# Designing a nanobody against a Roadblock/LAMTOR2 domain

The target is a Roadblock/LAMTOR2 domain-containing protein from Nitrososphaera sp.

Target sequence: MDLVTREYESLCEGVAGLAPSIIVSAVLSRGKVLASRVRPGIFIPEGKALDKILLQLDLLVGIPRTNEKAFGKVGYVVVNHGSGDHILFPLEGGHVMVVSVAGPYTHQLIQNVQRAIQDVAVRTGQSRS

Starting nanobody, numbered sequentially along the chain: QVQLQESGGGLVQAGGSLRLSCAASGTLDDDYAIGWYRQAPGKQREWVAGISSGGTTQYADFVKGRFTISRDNAKNTVFLQMNSLKPEDTAVYYCNRILFFNPRAVGPWGKGTQVTVSS

Computed backbone of the complex, before any changes:
């Protein structure tokens, strides 16, 4: 496990601690999990269903990044579902952070996650984006 | 859309056991979990237990240790084994599809199966 992956594990742990409503914090590379924290005792997708969902979430960030020349960097993407939200944050290297939330949250949570992501980028020398 | 039908209820003395069945009209897929709920007269329906397609189970706090949910994919059936029954378990029991993250029922409710526990 390289140093960037260790930093992503710390990021997932830190983000999971930001609010009790956070069920999943994960970093994906092309739909595959590099690091994650999952709240115990909660139903989450498994197996092929999980694989499909993770690939879809990765693409949901990647597609709008093709328009960054016109609109600037993608800040985050929210997929709102009845049982909870996926909040998606682009990372350096084409990676994506997924924060899945069941219950109410405010924009402050999104800002706190962005701050945690920026702190990792500074520590790993990835802050020029 | 898969249809679910409950069976296996009945009258039993306190301390006894029953096994409920939730039979599906077709193949259960992995896009949802299946859960059991119950409703006593005059009360709101409450979640009892759930099982995912991969066999992961969860239970409401009040039934932990006494009930076991299981799944037989070959029979397209989910079971609720209820042991050490108490009069407080008296209710109509329902099964339904449930969402991930929150055990919230999605489909229409069936007729349910009555469980009556005498003291």
């Amino acid at each position: 496990m390289d140093l960037v992956t260790r930093e992503y594990e710390s990021l997932c742990e830190g983000v999971a601690g930001l609010a009790p409503s956070i069920i999943v914090s994960a970093v994906l590379s092309r739909g595959k999990v590099l690091a994650s924290r999952v709240r115990p005792g909660i139903f989450i997708p498994e197996g092929k269903a999980l694989d499909k969902i993770l690939l879809q979430l990765d693409l949901l960030v990647g597609i709008p990044r093709t328009n960054e020349k016109a609109f600037g960097k993608v800040g985050y993407v929210v997929v709102n579902h009845g049982s909870g939200d996926h909040i998606l944050f682009p990372l350096e290297g084409g990676h994506v952070m997924v924060v899945s939330v069941a219950g109410p949250y405010t924009h402050q949570l999104i800002q706190n996650v962005q701050r945690a992501i920026q702190d990792v980028a500074v520590r790993t020398g990835q802050s020029r984006s | 859309q898969v249809q679910l039908q409950e069976s296996g209820g009945g009258l039993v003395q306190a301390g006894g056991s029953l096994r409920l069945s939730c039979a599906a009209s077709g193949t259960l897929d992995d896009d949802y979990a299946i859960g059991w709920y119950r409703q006593a007269p005059g009360k709101q329906r409450e979640w009892v237990a759930g099982i995912s397609s991969g066999g992961t189970t969860q239970y409401a706090d009040f039934v932990k240790g006494r009930f076991t949910i299981s799944r037989d994919n070959a029979k397209n059936t989910v079971f609720l084994q209820m042991n050490s029954l108490k009069p407080e378990d008296t209710a109509v029991y329902y099964c339904n599809r449930i969402l991930f993250f929150n055990p919230r029922a999605v489909g229409p409710w069936g007729k349910g199966t009555q469980v009556t526990v005498s003291s």

All structures and changes in binding here are computed, and none has been checked by experiment.

## Variant 1

Problem: With the starting nanobody as the reference, what comes of asparagine in place of Asp31 (CDR1) and tyrosine in place of Leu99 (CDR3)?

Solution: The variant comes out ahead in the prediction and becomes the reference. Neutral Asn31 gives up a salt bridge to target Lys52 and only grazes that residue and Ala49. Tyr99 rests on target Ser83, as leucine did. The bridge appears dispensable, but these contacts do not explain the gain.

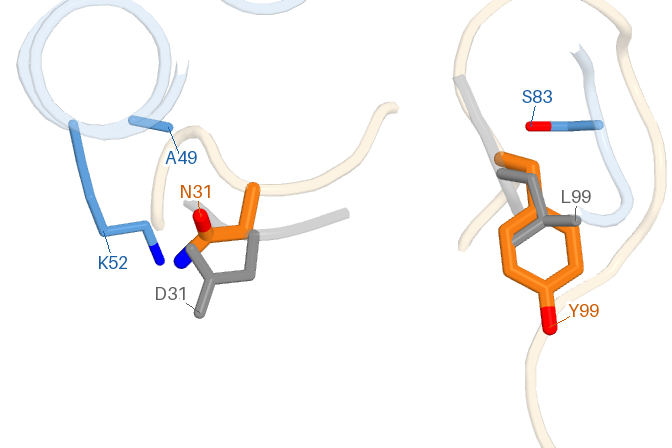
Asn31 and Tyr99 near target Ala49, Lys52 and Ser83, with old side chains gray, new ones orange and target residues blue. Here and below, any dashes link polar atoms that lie close in one sampled model; a bond that most other predictions lack is treated as absent in the text.

## Variant 2

Problem: How does the binder fare with glycine in place of Asn102 and threonine in place of Val106, both in CDR3?

Solution: It is less likely to bind, by the model, so the reference stays. Position 102 trades a faint touch on target Ser83 for one on Ile42, and position 106 has no steady contact either way. Binder Gln58 even gains a hydrogen bond to the target's Ile42 backbone. Glycine may make CDR3 too flexible.

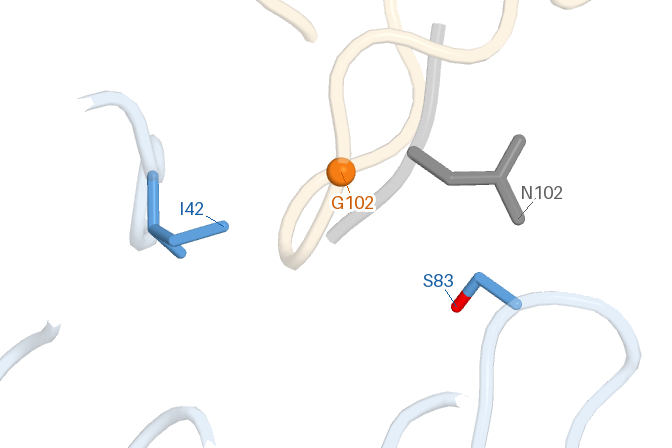
Glycine in place of Asn102, with target Ile42 and Ser83.

## Variant 3

Problem: What happens in CDR2 with threonine in place of Ser52 and lysine in place of Gln58?

Solution: The prediction comes out about level, and neither swap is kept. Thr52 retains the hydrogen bond to target Glu46 and adds packing there. Lys58 bonds to the target backbone at Ile42 instead of Gly41, and framework Trp47 gains contact with target Gly41 and Phe43. Losses in CDR3 may offset this: binder Phe100 loses its backbone bond to target Ser83, and binder Phe101 leaves target Ile23 and Ser100, though it picks up Pro45.

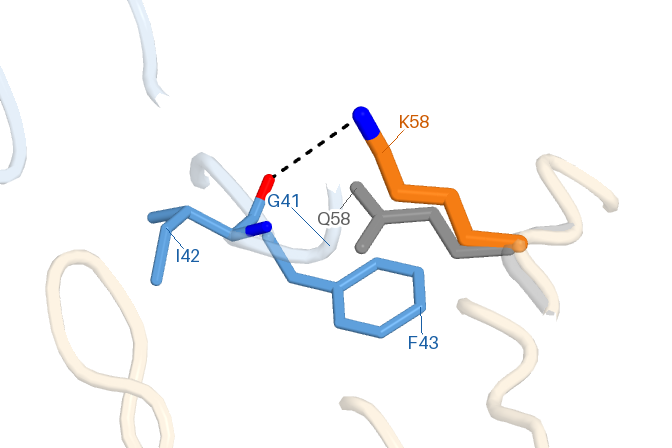
Lysine in place of Gln58 near target Gly41, Ile42 and Phe43, with the old binder laid onto the new pose.

## Variant 4

Problem: What about threonine in place of Ser52, tyrosine in place of Phe100 and lysine in place of Ala105?

Solution: By the model, this variant is more likely to bind, and it becomes the reference. Thr52 again both bonds to and packs against target Glu46. Tyr100 keeps a ring on target Phe43, Ile44 and Pro45 but loses the backbone bond to Ser83, while Lys105 makes no steady contact.

Binder Trp47 settles against target Gly41 and Phe43, and binder Gln58 gains a bond to the target's Ile42 backbone. Some contacts lapse, including binder Gly54 with target Glu46 and binder Tyr99 with target Ser83. A better fit around Phe43 may outweigh them, though no single swap can take the credit.

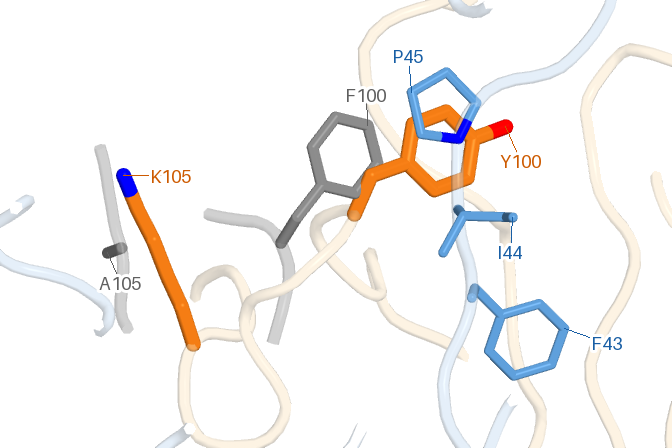
Tyr100 and Lys105, shown with target Phe43, Ile44 and Pro45.

## Variant 5

Problem: What is the effect of glutamine in place of Gly50 and leucine in place of Thr56, both in CDR2?

Solution: The variant falls far behind in the prediction and is dropped. No reliable complex emerges, so only the old contacts offer clues. Gly50 lies just against target Phe43, where a side chain may not fit, and leucine cannot supply Thr56's hydrogen bond to target Glu46.

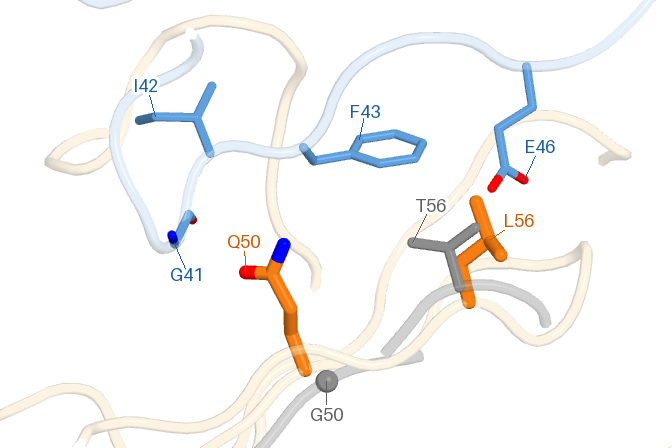
Gln50 and Leu56, with target Gly41, Ile42, Phe43 and Glu46.

## Variant 6

Problem: How do valine in place of Gly50 and phenylalanine in place of Pro103 play out?

Solution: Binding is much less likely, by the model, and the reference stands. The binder's placement is uncertain. Valine may crowd target Phe43. In the reference, Pro103 nestles against target Ile42 and Ala102, and phenylalanine would add bulk there while removing proline's restraint on the backbone.

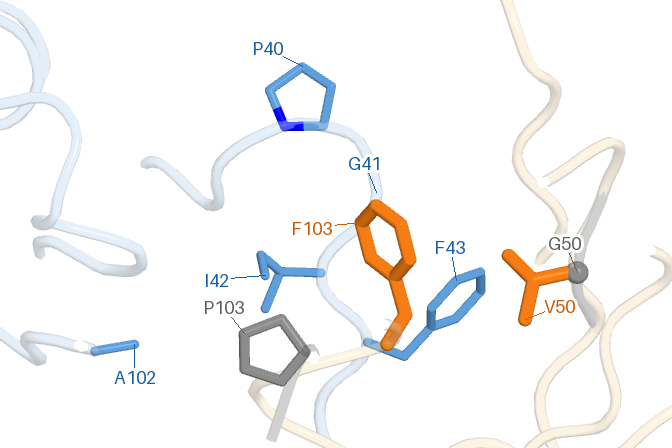
Val50 and Phe103 laid onto the earlier design's pose, with target Pro40, Gly41, Ile42, Phe43 and Ala102.

## Variant 7

Problem: What follows from arginine in place of Gly54 and proline in place of Tyr100?

Solution: In the prediction, the pair comes out far behind and is set aside. Arg54 packs against target Glu46, which glycine only brushed, but forms no salt bridge. Pro100 reaches target Pro45 alone, losing tyrosine's hold on Phe43 and Ile44. That lost hydrophobic cover is a plausible cost.

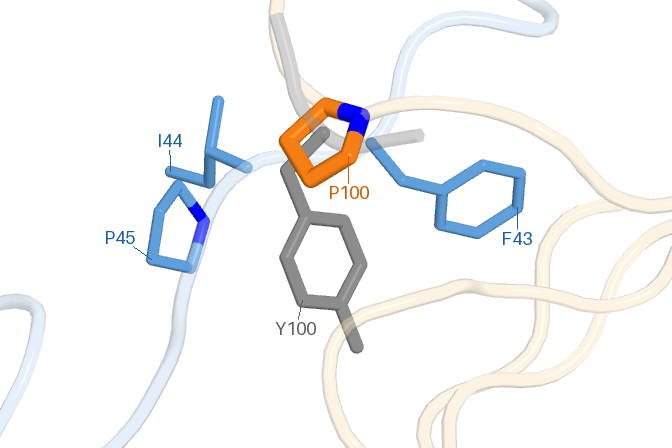
Proline in place of Tyr100, with target Phe43, Ile44 and Pro45.

## Variant 8

Problem: How does CDR3 respond to leucine in place of Asn102 and glutamate in place of Pro103?

Solution: The variant is far less likely to bind, by the model, and is not kept. Leu102 still lies on target Ser83, but Glu103 loses proline's contacts with target Ile42 and Ala102, a nonpolar spot that probably suits a charge poorly. Binder Phe101 also shifts from target Ile44 and Pro45 toward Ile23 and Ser100.

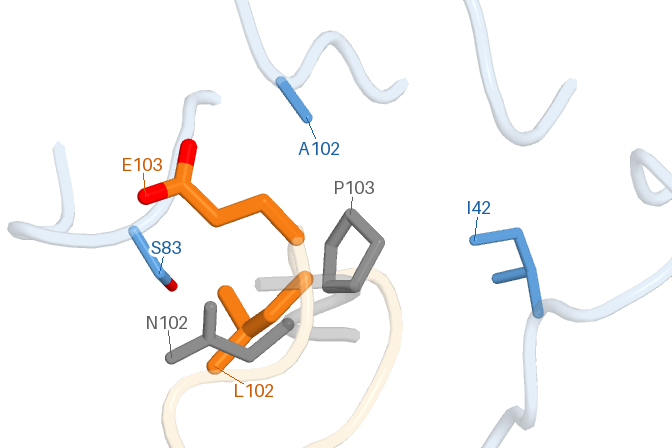
Leu102 and Glu103, with target Ile42, Ser83 and Ala102.

## Variant 9

Problem: Where do threonine in place of Gly50 and tyrosine in place of Asn102 leave the binder?

Solution: They leave it far behind in the prediction, so the reference holds. The model finds no convincing arrangement. Both swaps add bulk, position 50 beside target Phe43 and position 102 beside target Ser83, and either could obstruct the fit.

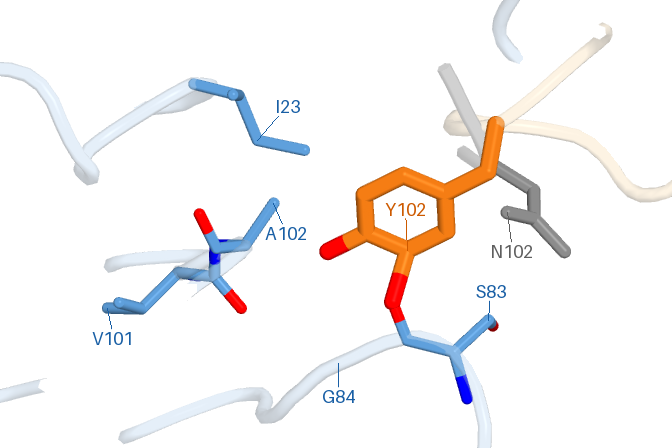
Tyrosine in place of Asn102, with target Ile23, Ser83, Gly84, Val101 and Ala102.

## Variant 10

Problem: What results from leucine in place of Gln58 and isoleucine in place of Phe101?

Solution: The model makes binding much less likely, and both swaps are discarded. No trustworthy pose is found. Leucine cannot reproduce Gln58's hydrogen bonds to the target backbone at Gly41 and Ile42. Phe101 sits among target Val24, Ile44, Pro45 and His86 and pairs its backbone with that of Phe43. Isoleucine, though hydrophobic, probably fills this space less well than a flat ring.

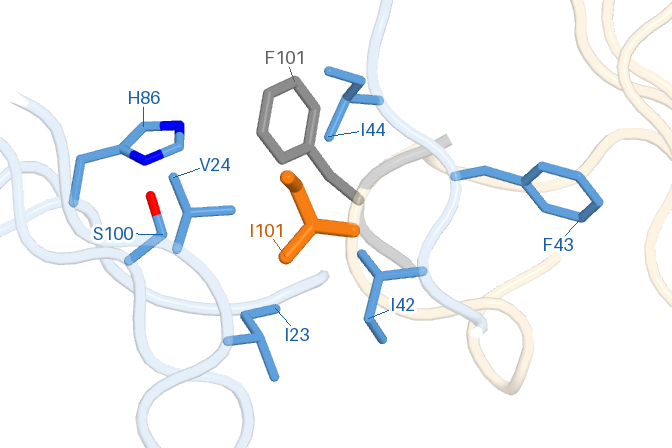
Isoleucine in place of Phe101, with target Ile23, Val24, Ile42, Phe43, Ile44, His86 and Ser100.

## Variant 11

Problem: What do serine in place of Thr56 and phenylalanine in place of Tyr100 do?

Solution: This variant comes out behind in the prediction, leaving the reference unchanged. Ser56 still bonds to target Glu46, and Phe100 still covers target Phe43, Ile44 and Pro45. Only a methyl and a hydroxyl are gone, and the contacts do not reveal why that matters.

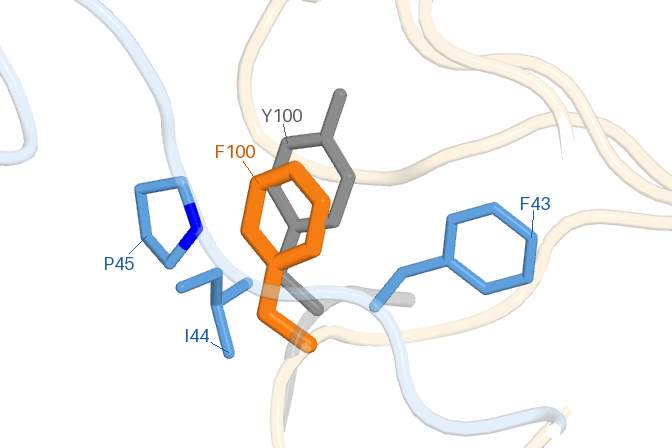
Phenylalanine in place of Tyr100, with target Phe43, Ile44 and Pro45.

## Variant 12

Problem: How does CDR3 do with leucine in place of Ile98, arginine in place of Tyr100 and alanine in place of Pro103?

Solution: By the model, it is far less likely to bind, and the swaps are dropped. The complex cannot be placed with confidence. All three original residues rest on nonpolar target surface, including Phe43 for Ile98 and Tyr100, and Ile42 for Pro103. Changing their shapes and adding a charge probably spoils that match.

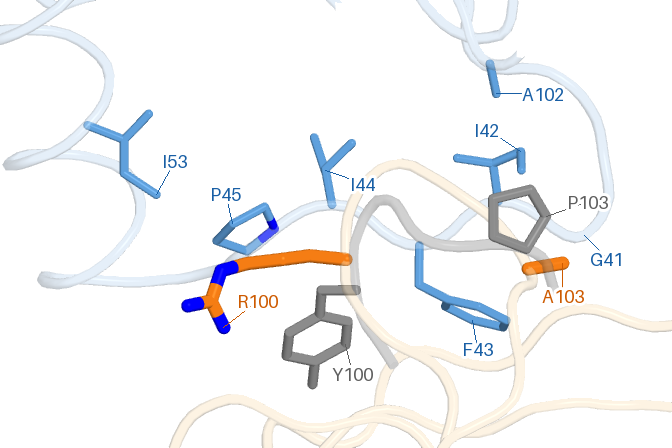
Arg100 and Ala103, with target Gly41, Ile42, Phe43, Ile44, Pro45, Ile53 and Ala102.

## Variant 13

Problem: What comes of threonine in place of Val106 and aspartate in place of Gly107, near the end of CDR3?

Solution: The variant comes out ahead in the prediction and takes over as the reference. Neither position touches the target steadily, before or after, so any benefit is presumably indirect, perhaps through loop shape or charge. Thr106 also appeared in variant 2, which fell behind, so it is no guarantee of a gain.

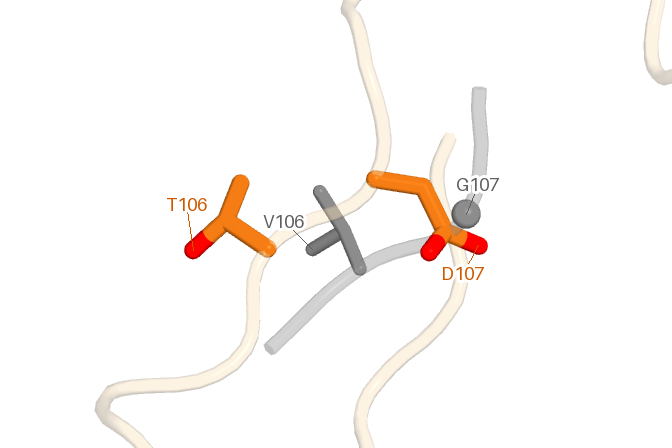
Thr106 and Asp107, with no target residue close enough to be drawn.

## Variant 14

Problem: What happens with lysine in place of Thr56 and valine in place of Gln58?

Solution: Binding becomes much less likely, by the model, and the reference remains. Lys56 lies against target Glu46 without threonine's hydrogen bond, and the opposite charges yield no salt bridge. Val58 still packs on target Phe43 but cannot bond to the backbone of Gly41 or Ile42. Contact alone seems a poor substitute for these polar links.

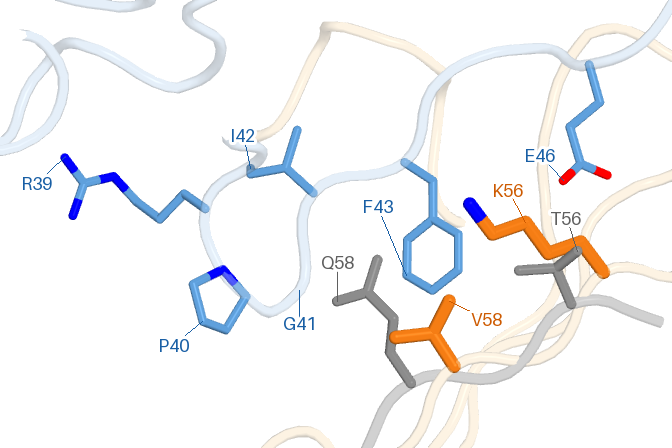
Lys56 and Val58, with target Arg39, Pro40, Gly41, Ile42, Phe43 and Glu46.

## Variant 15

Problem: How does the binder take arginine in place of Gly54 and phenylalanine in place of Ile98?

Solution: It lands far behind in the prediction, and neither swap carries forward. Arg54 presses on target Glu46 and Gly47, Phe98 stays on target Phe43, and the pose shifts. Despite some new contacts, binder Gln58 loses its bond to target Ile42, and binder Phe101 moves from target Val24 to Ile23. The added bulk may push the binder out of position.

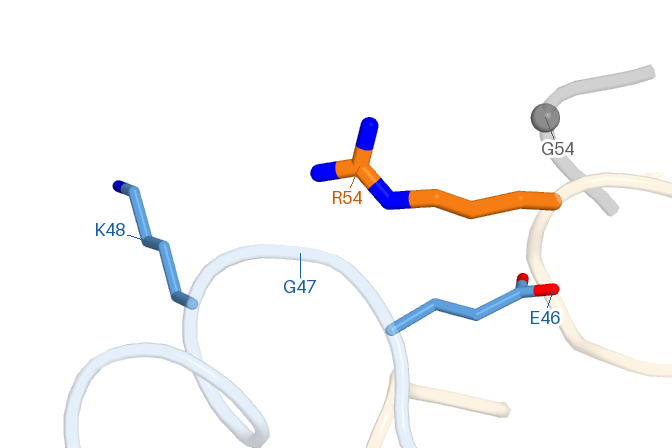
Arginine in place of Gly54, with target Glu46, Gly47 and Lys48.

## Variant 16

Problem: What is the effect of serine in place of Gly50, leucine in place of Gly54 and phenylalanine in place of Tyr100?

Solution: The model rates this variant far less likely to bind, so it is set aside. Ser50 has no steady contact, Leu54 leans on target Glu46, and the binder moves. Phe100 leaves target Phe43 and Pro45 for the area around Val24 and His86, where binder Phe101 sat. Binder Trp47 and Gln58 also lose target Phe43. Phe100 caused no such move in variant 11, which casts suspicion on the glycine swaps.

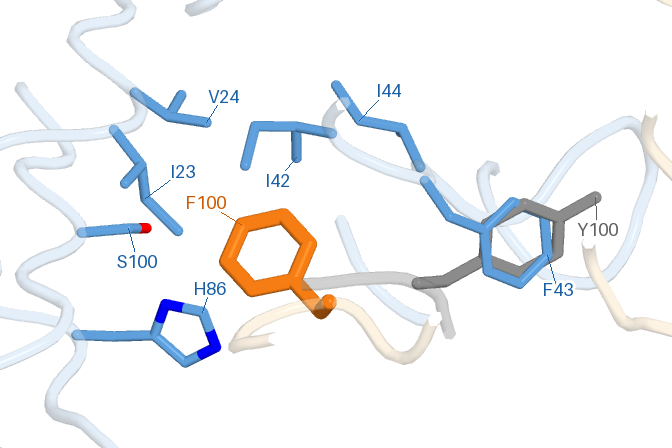
Phenylalanine in place of Tyr100, with target Ile23, Val24, Ile42, Phe43, Ile44, His86 and Ser100.

## Variant 17

Problem: What do asparagine in place of Thr52 and leucine in place of Arg104 bring?

Solution: The variant comes out behind in the prediction and is not adopted. Asn52 keeps its contact with target Phe43 and its hydrogen bond to Glu46, but loses threonine's packing on Glu46. Arg104 only skimmed target Ala102 and Gly103, and leucine skims Gly103 alone. The looser fit at 52 or the lost charge at 104 could be responsible.

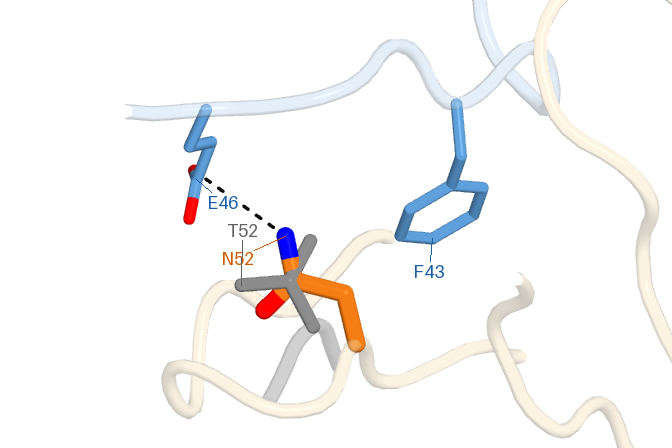
Asparagine in place of Thr52, with target Phe43 and Glu46.

## The best design

Variant 13 is the best overall, far ahead of the starting nanobody in the prediction and with a confidently modelled interface. It carries Asn31, Thr52, Tyr99, Tyr100, Lys105, Thr106 and Asp107.

Final sequence: QVQLQESGGGLVQAGGSLRLSCAASGTLDDNYAIGWYRQAPGKQREWVAGITSGGTTQYADFVKGRFTISRDNAKNTVFLQMNSLKPEDTAVYYCNRIYYFNPRKTDPWGKGTQVTVSS

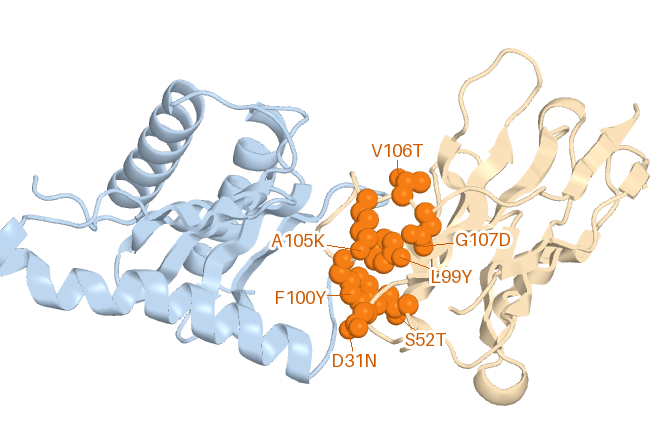
The whole final complex, with the target pale blue, the binder pale orange and side chains that differ from the start as orange spheres.

## What this target wants from a binder

The predictions favor a binder that wraps the target loop from Gly41 to Glu46. Target Phe43 is the hub, met by binder Ala33, Trp47, Thr52, Gln58, Ile98 and Tyr100. In CDR3, they favor aromatic rings at 100 and 101: tyrosine over target Phe43, Ile44 and Pro45, and phenylalanine reaching Val24 and His86. Compact binder Pro103 fits against target Ile23, Ile42 and Ala102, while binder Asn102 rests on target Ser83.

In CDR2, the predictions favor hydrogen bond donors: threonines at 52 and 56 for target Glu46, and glutamine at 58 for the target's Gly41 and Ile42 backbone, where lysine also seems tolerated.

They disfavor side chains at binder Gly50 and Gly54, nonpolar residues at 58, loss of either aromatic ring, and replacement of Ile98, Asn102 or Pro103. Because the swaps always came in groups, these preferences are inferred from combinations and remain unproven for any single position.